Side-chain replacements in a minibinder against a chemotaxis protein

The target was a chemotaxis protein, or possibly one domain of it: MIELPAGGSAARNPDLDWSQVRETMLMLGIAVAQVKHAVAESNASLNALAFSFADTHDRIEALRNDLLAQASSLPAQLDLDGKIAEIGQRNMQAVISFQFYDRLSQRLDHVCGTISGLAELVSDRNRLYVPSEWMALQDRIRSQYSMEQEKKLFDDILNGMDIRQALSLAASMVPVQSEENSGLESGDIELF

The starting minibinder had this sequence: SMKEEHIAHNRNIAKEIIDLLEDLIRELKGELAKDPGNKGIAKVVSGAEDIKAATERIKAALS

This is the structural model for those sequences.
């Protein structure tokens, strides 16, 4: 469970020195580097495989159309349309599997960007106590979310809602992709 | 690991697609042999063989 510090800001009890801030930012940087490494390790070959299955989907649909054009020339009892439909369904399972993985990878990149942005702001004495810098960071983080439930969760917590209540409300929402992030590709498969 | 399970799952899907295409191609070639000049059936056979070859490359990449 994610818990916020009691009493909000620790500004009333400033017992953290600059060396502790620097060590904290270093640990966040290492965490980001480890996540980016894991994501990069996965992406190149998986993206190529995802494109290959999507291309195969298009080829299977073309084959099905060519088969249908030959329907009068082929015995119906062979159920050739049924066979190609089964091939298409098996390939669709792979396409869906890779789209899920791609979305997970993208969400992890957003978390890394959030952590990196925070670390950069906190490490810069000229920005740390400037309210407009924090508001700009908040706006950038919010703009990266692709789902309306993510944006609502962010807004609710930022506006002071109890984190458990905010999570409960977000969990009850139907996943809806934001129009801003709907970059549909060939092989359109509606996956949330 | 989830990554290894994911790769194995999709390799099995590729294998199943290849097996289904082999069956489809066998049936279509039987029909083409009954009507060897049928360019439509020949086109379907060629398309199915191209998809099988592409899927074999996918399966190899998942190995």
């Amino acid at each position: 469970m994610i818990e916020l510090p009691a009493g909000g800001s620790a500004a009333r009890n400033p017992d953290l020195d600059w060396s502790q801030v620097r060590e904290t930012m270093l640990m966040l940087g290492i965490a980001v580097a480890q996540v980016k490494h894991a994501v990069a390790e996965s992406n190149a070959s998986l993206n190529a495989l995802a494109f290959s299955f999507a291309d195969t989907h298009d080829r299977i649909e073309a084959l099905r159309n060519d088969l249908l054009a030959q329907a009068s020339s082929l015995p119906a009892q062979l159920d050739l349309d049924g066979k190609i439909a089964e091939i298409g369904q098996r390939n669709m399972q792979a396409v869906i599997s890779f789209q899920f993985y791609d979305r997970l990878s993208q969400r992890l990149d957003h978390v890394c960007g959030t952590i990196s942005g925070l670390a950069e702001l906190v490490s810069d004495r000229n920005r740390l106590y400037v309210p407009s810098e924090w508001m700009a960071l908040q706006d950038r983080i919010r703009s990266q979310y692709s789902m309306e439930q993510e944006k609502k969760l962010f807004d609710d917590i930022l506006n002071g809602m109890d984190i458990r209540q905010a999570l409960s409300l977000a969990a009850s929402m139907v996943p809806v992709q934001s129009e801003e992030n709907s970059g549909l590709e060939s092989g359109d498969i509606e996956l949330f | 690991s989830m990554k290894e399970e994911h790769i194995a799952h999709n390799r099995n899907i590729a294998k199943e697609i290849i097996d289904l295409l082999e069956d489809l191609i066998r049936e279509l070639k039987g029909e083409l042999a009954k009507d060897p000049g049928n360019k439509g059936i020949a086109k379907v056979v060629s398309g199915a063989e191209d998809i099988k070859a592409a899927t074999e490359r996918i399966k190899a990449a998942l190995s």

All structures here were computed, and every statement about binding is a prediction from a modeled interface, not a measurement.

The first mutant, E27D+V44M, was predicted to benefit binding relative to the starting design. On the binder's first helix, the shorter D27 kept the salt bridge to target K83 and added a contact with target L78. On the second helix, V44 had rested against target D66 and L67, and the longer, flexible methionine also reached L63, Q70 and L74, although binder A48 drew away from L63. Broader packing probably helped, but neither replacement could be credited alone. This mutant became the current lead.

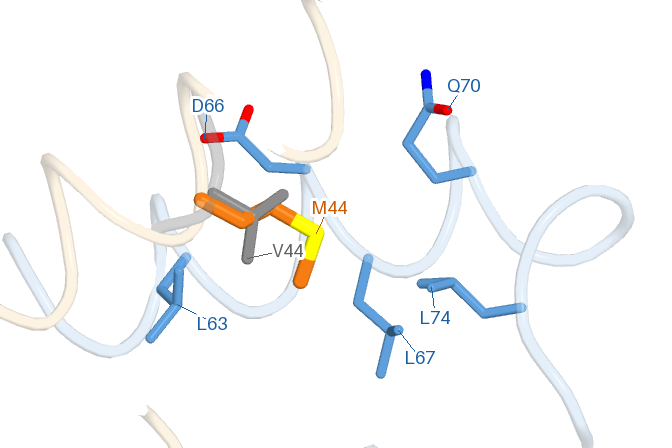
V44M beside target L63, D66, L67, Q70 and L74, with the old side chain in gray, the new one in orange and target residues in blue. These views use one predicted model apiece and draw its polar contacts as dashes; only those that persist from model to model count as bonds in the text.

Compared with the current lead, A14L+L21I+L28N was predicted to reduce affinity sharply. Of these first-helix residues, L21 had lain against target I87, L28 had grazed target L80, and A14 had made no consistent contact. The mutant could not be placed reliably on the target, so there were no new contacts to explain the loss. Extra bulk, altered branching and a polar group in place of leucine might each have disturbed the binder's own packing.

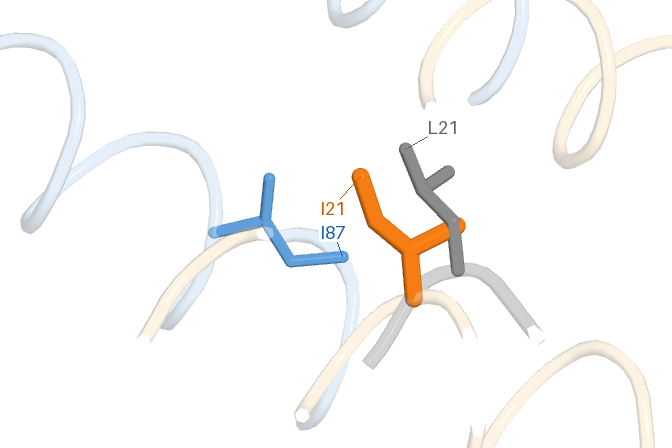
Binder replacement L21I beside target I87.

In the I17A+D27L mutant, predicted recognition of the target was far poorer than in the current lead. Binder I17 had packed against target R90 and N91, whereas alanine only brushed R90. Leucine at binder position 27 touched target L80 and K83 but could not pair with the lysine's charge. The missing salt bridge was a plausible contributor, though this mutant did not separate the two changes.

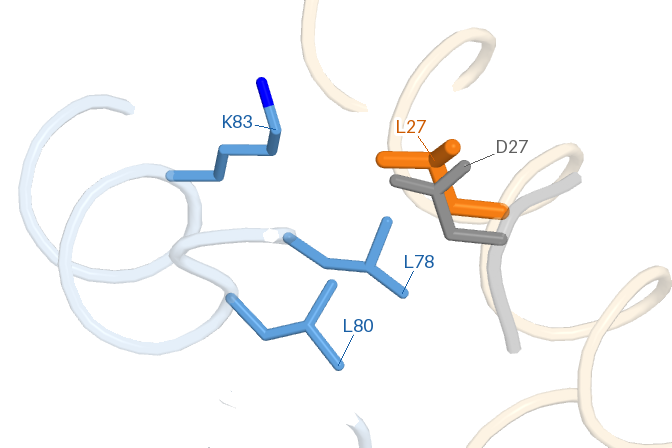
Binder replacement D27L with target L78, L80 and K83.

A48I, applied to the current lead, yielded a looser binder in the model. On the second helix, isoleucine packed against target L63, which alanine had hardly reached. Elsewhere, however, binder D23 lost its salt bridge to target K83, and binder M44 lost touch with target L74. The larger, branched side chain may have shifted how the helices sat, so that a local gain came at a cost to the wider fit.

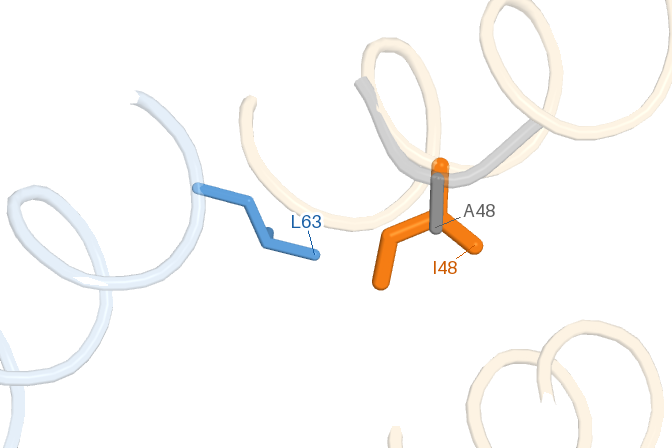
Binder replacement A48I next to target L63.

Given A48V+I58F+L62W, the mutant was expected to fall far short of the current lead in binding. Near the end of the second helix, I58 had contacted target S52 and F53, and L62 had contacted target L49 and F53. No dependable arrangement of the complex emerged. All three replacements added bulk, which suggested crowding, but contacts could not confirm it.

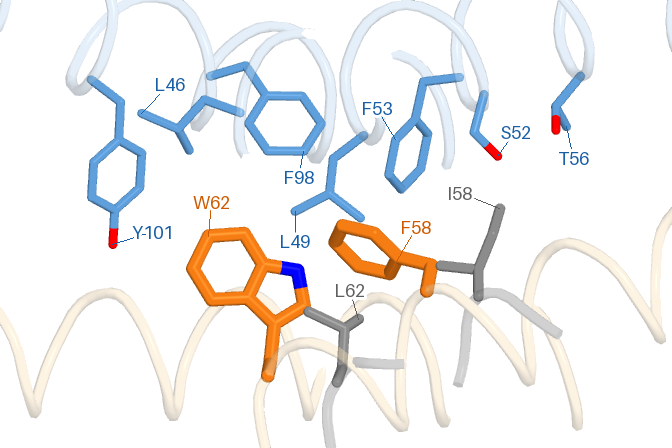
Binder replacements I58F+L62W among target residues including L49, S52, F53 and F98.

For binding to the target, I7Y was predicted to be beneficial. I7, early in the first helix, had made no lasting contact with the target. Tyrosine packed against target L46 and L49 and hydrogen-bonded to target S45, while binder M2 gained a contact with target F100. An aromatic ring tipped with a hydroxyl appeared well matched to two leucines beside a serine. I7Y joined E27D+V44M in the current lead.

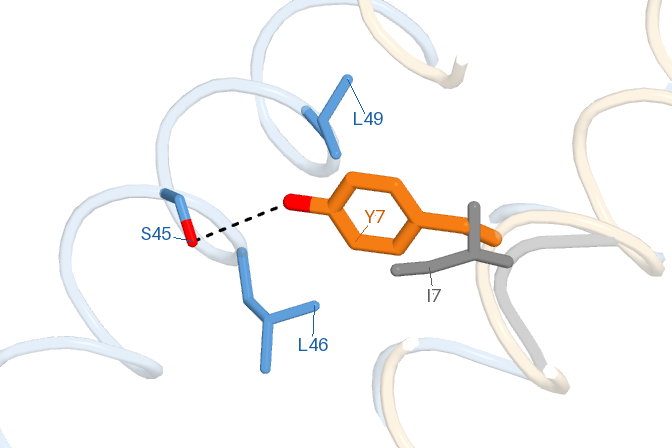
Binder replacement I7Y with target S45, L46 and L49.

T55S was predicted to leave affinity about where it stood in the current lead. Both threonine and serine at this second-helix position only skimmed target T56, so the methyl group that distinguishes them seemed to contribute little. The replacement was not carried forward.

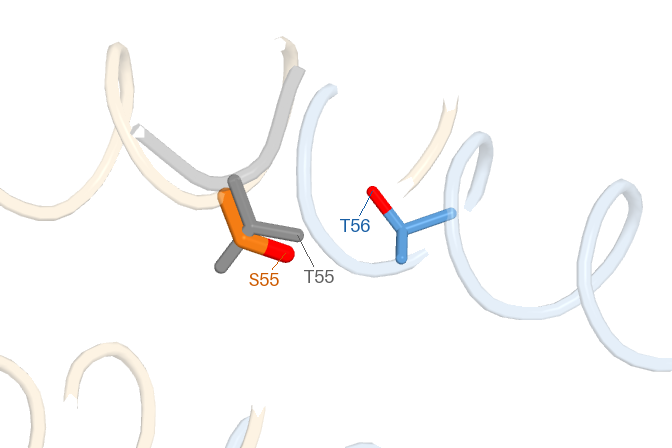
Binder replacement T55S beside target T56.

With I13V+L21F+K43M, modeled recognition of the target was much poorer than in the current lead. Binder I13 had spanned target R90, Q93 and A94, but valine reached only R90. Binder F21 met target I87, as leucine had. Binder K43 had packed against target D66 and formed a salt bridge with it, and the uncharged methionine did neither. Binder M44 also lost target L74. New contacts from binder L24 and D27 to target L80 apparently did not compensate, though no single replacement could be blamed.

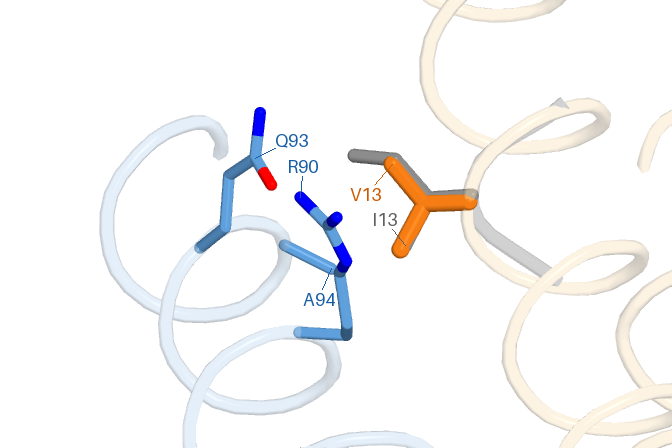
Binder replacement I13V facing target R90, Q93 and A94.

Applying D27R+M44L+I58V yielded a binder predicted to be much looser than the current lead. R27 put a positive charge beside target K83, where aspartate had supplied a negative one, and gave up the contact with target L78. Binder L44 kept methionine's partners except target L74. Binder V58 retained target F53 but not S52, and binder L62 slipped off F53. Charge repulsion was a likely contributor, perhaps compounded by the altered packing.

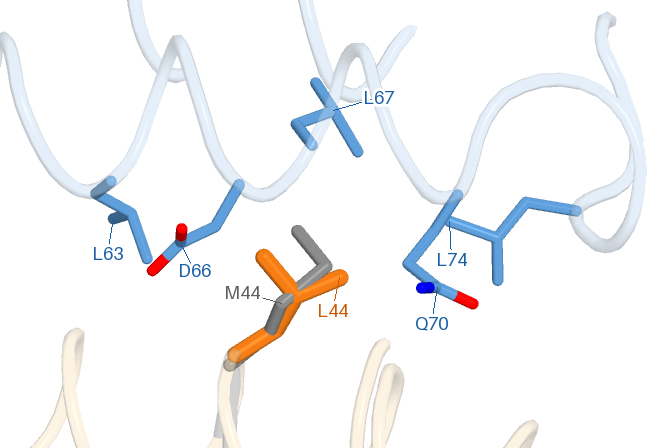
Binder replacement M44L with target L63, D66, L67, Q70 and L74.

Carrying H9R+L20F+E31K, the next mutant was expected to bind far less well than the current lead. Along the first helix, H9 had lacked a steady partner, L20 had sat against target E86 and I87, and E31 had lain against target L74, P75 and L78. The mutant's position on the target was too uncertain to interpret, leaving open whether the larger ring or the added positive charge was responsible.

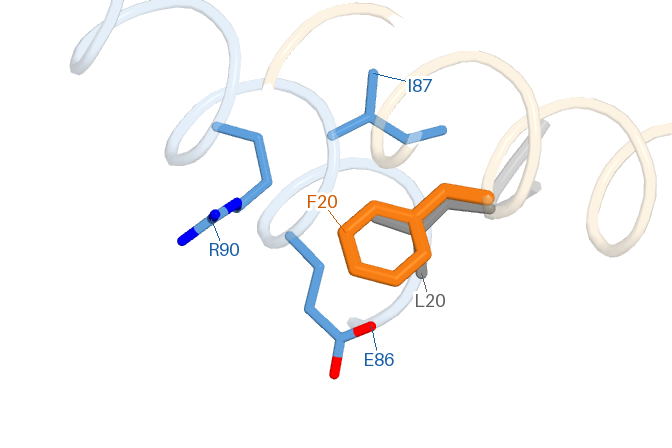
Binder replacement L20F near target E86, I87 and R90.

L20M+D23K+M44V was largely inconsequential for predicted binding. Binder M20 kept target E86 and I87 and extended to R90, and binder L24 picked up target L80. In exchange, D23K removed a salt bridge to target K83, and binder V44 no longer reached target Q70 or L74. Gains and losses may have canceled, or each may have been small. The current lead was retained.

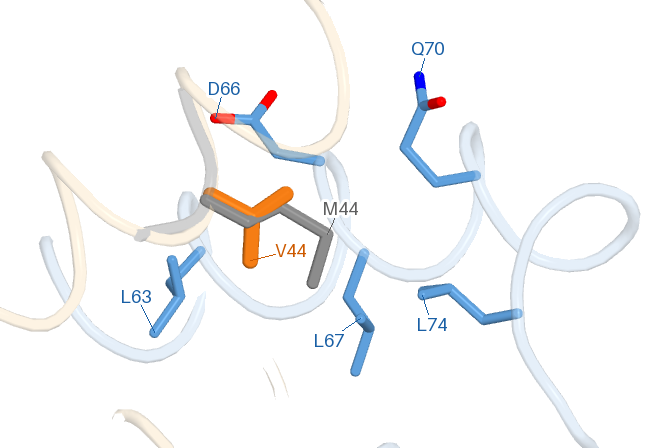
Binder replacement M44V beside target L63, D66, L67, Q70 and L74.

D27R alone was predicted to reduce affinity compared with the current lead. Arginine still lay against target K83, but like charges replaced the salt bridge, and the contact with target L78 disappeared. This isolated change supported a preference for an acid at binder position 27. The drop was smaller than with D27R+M44L+I58V, implying that the other replacements had added to the damage in that combination.

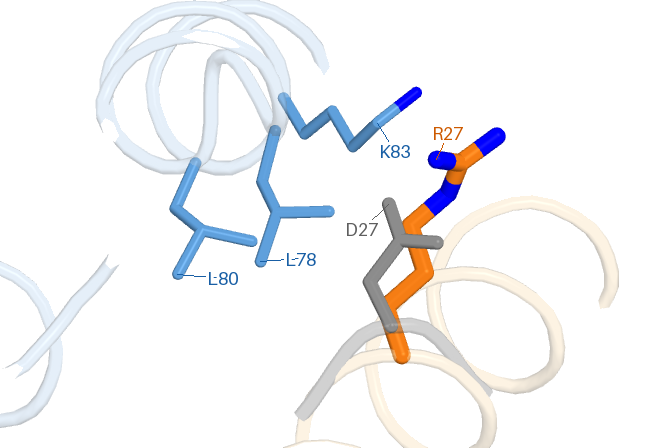
Binder replacement D27R with target L78, L80 and K83.

In the D23K+N38Y+I41V mutant, computed recognition of the target fell far below that of the current lead. In the binder's loop, N38 had only grazed target Q70 and S73, whereas tyrosine hydrogen-bonded to both and packed against S73. Yet binder V41 scarcely reached target L74, which isoleucine had covered, and binder M44 lost L74 too. The salt bridge from binder position 23 to target K83 was also gone. Because D23K had been tolerated in another combination, poorer packing near the loop was a reasonable suspect, despite the new hydrogen bonds.

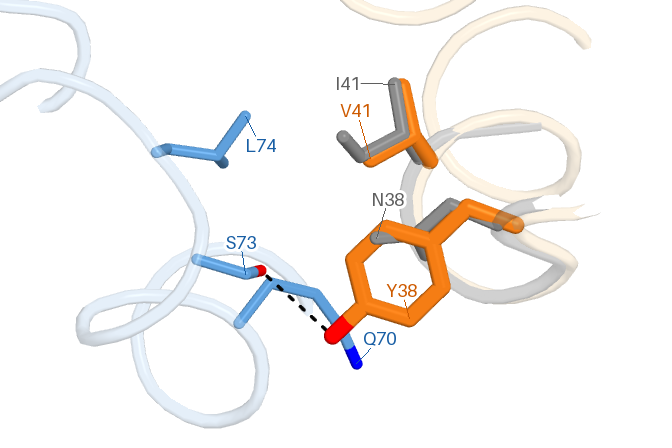
Binder replacements N38Y+I41V beside target Q70, S73 and L74.

I17S yielded a binder predicted to be roughly equivalent to the current lead. Serine gave up isoleucine's packing against target R90 and N91, keeping only a glancing touch on R90. Binder M2, I13 and L62 lost target F100, A94 and F53, respectively. Meanwhile, binder E16 and L20 closed against target R90, and binder H6 hydrogen-bonded to target S97, possibly compensating. I17S was not kept, but tolerance of a small residue here pointed toward D27L as the costlier part of I17A+D27L.

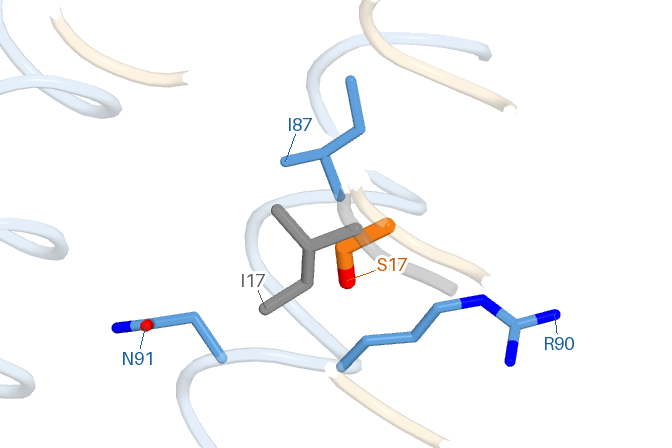
Binder replacement I17S near target I87, R90 and N91.

Given M44L+I58A+L62M, the mutant was expected to surpass the current lead in binding. Binder L44 held target L63, D66, L67 and Q70 but not L74. Binder A58 kept target F53 and released S52, while binder M62 preserved leucine's contacts with target L49 and F53. Binder H6 gained a hydrogen bond to target S97. These contacts did not clearly explain the improvement, although a small residue one turn from a flexible one may have let the helix settle more comfortably. All three replacements were kept.

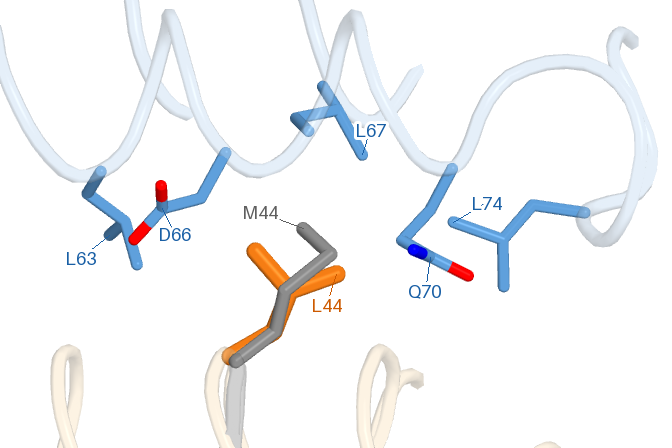
Binder replacement M44L among target L63, D66, L67, Q70 and L74.

The best design overall, predicted to bind far better than the start, carried I7Y+E27D+V44L+I58A+L62M: SMKEEHYAHNRNIAKEIIDLLEDLIRDLKGELAKDPGNKGIAKLVSGAEDIKAATERAKAAMS

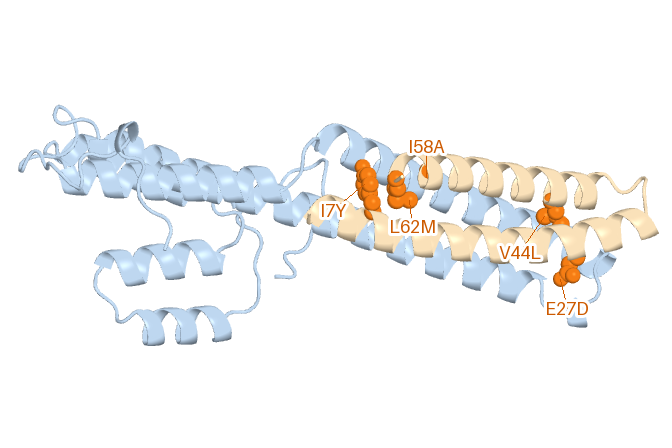
The whole final complex, with the target in pale blue, the binder in pale orange and side chains that differ from the start as orange spheres.

The predictions favored a largely hydrophobic face across both binder helices, supported by complementary charges. In the confidently modeled final interface, binder I13, L20, L21 and L24 lined the target helix from L80 to A94, and binder H6 and N10 hydrogen-bonded to target S97. Binder E31 and I41 covered target L74, while binder L44 and I51 lay along target R59 to Q70. Salt bridges joined binder E16 to target R90, binder D23 and D27 to target K83, and binder K43 to target D66.

The clearest preferences on the binder were tyrosine at 7, for target S45, L46 and L49, and an acid at 27, for target K83. Methionine or leucine at 44, and alanine at 58 with methionine at 62, were favored within combinations, while positions 17 and 55 tolerated serine. The predictions argued against a positive charge at 27 and a bulky, branched residue at 48. Less certainly, since the changes came in groups, they also argued against large aromatics at 58 and 62, shortening I13 or I41, and removing the charge of K43.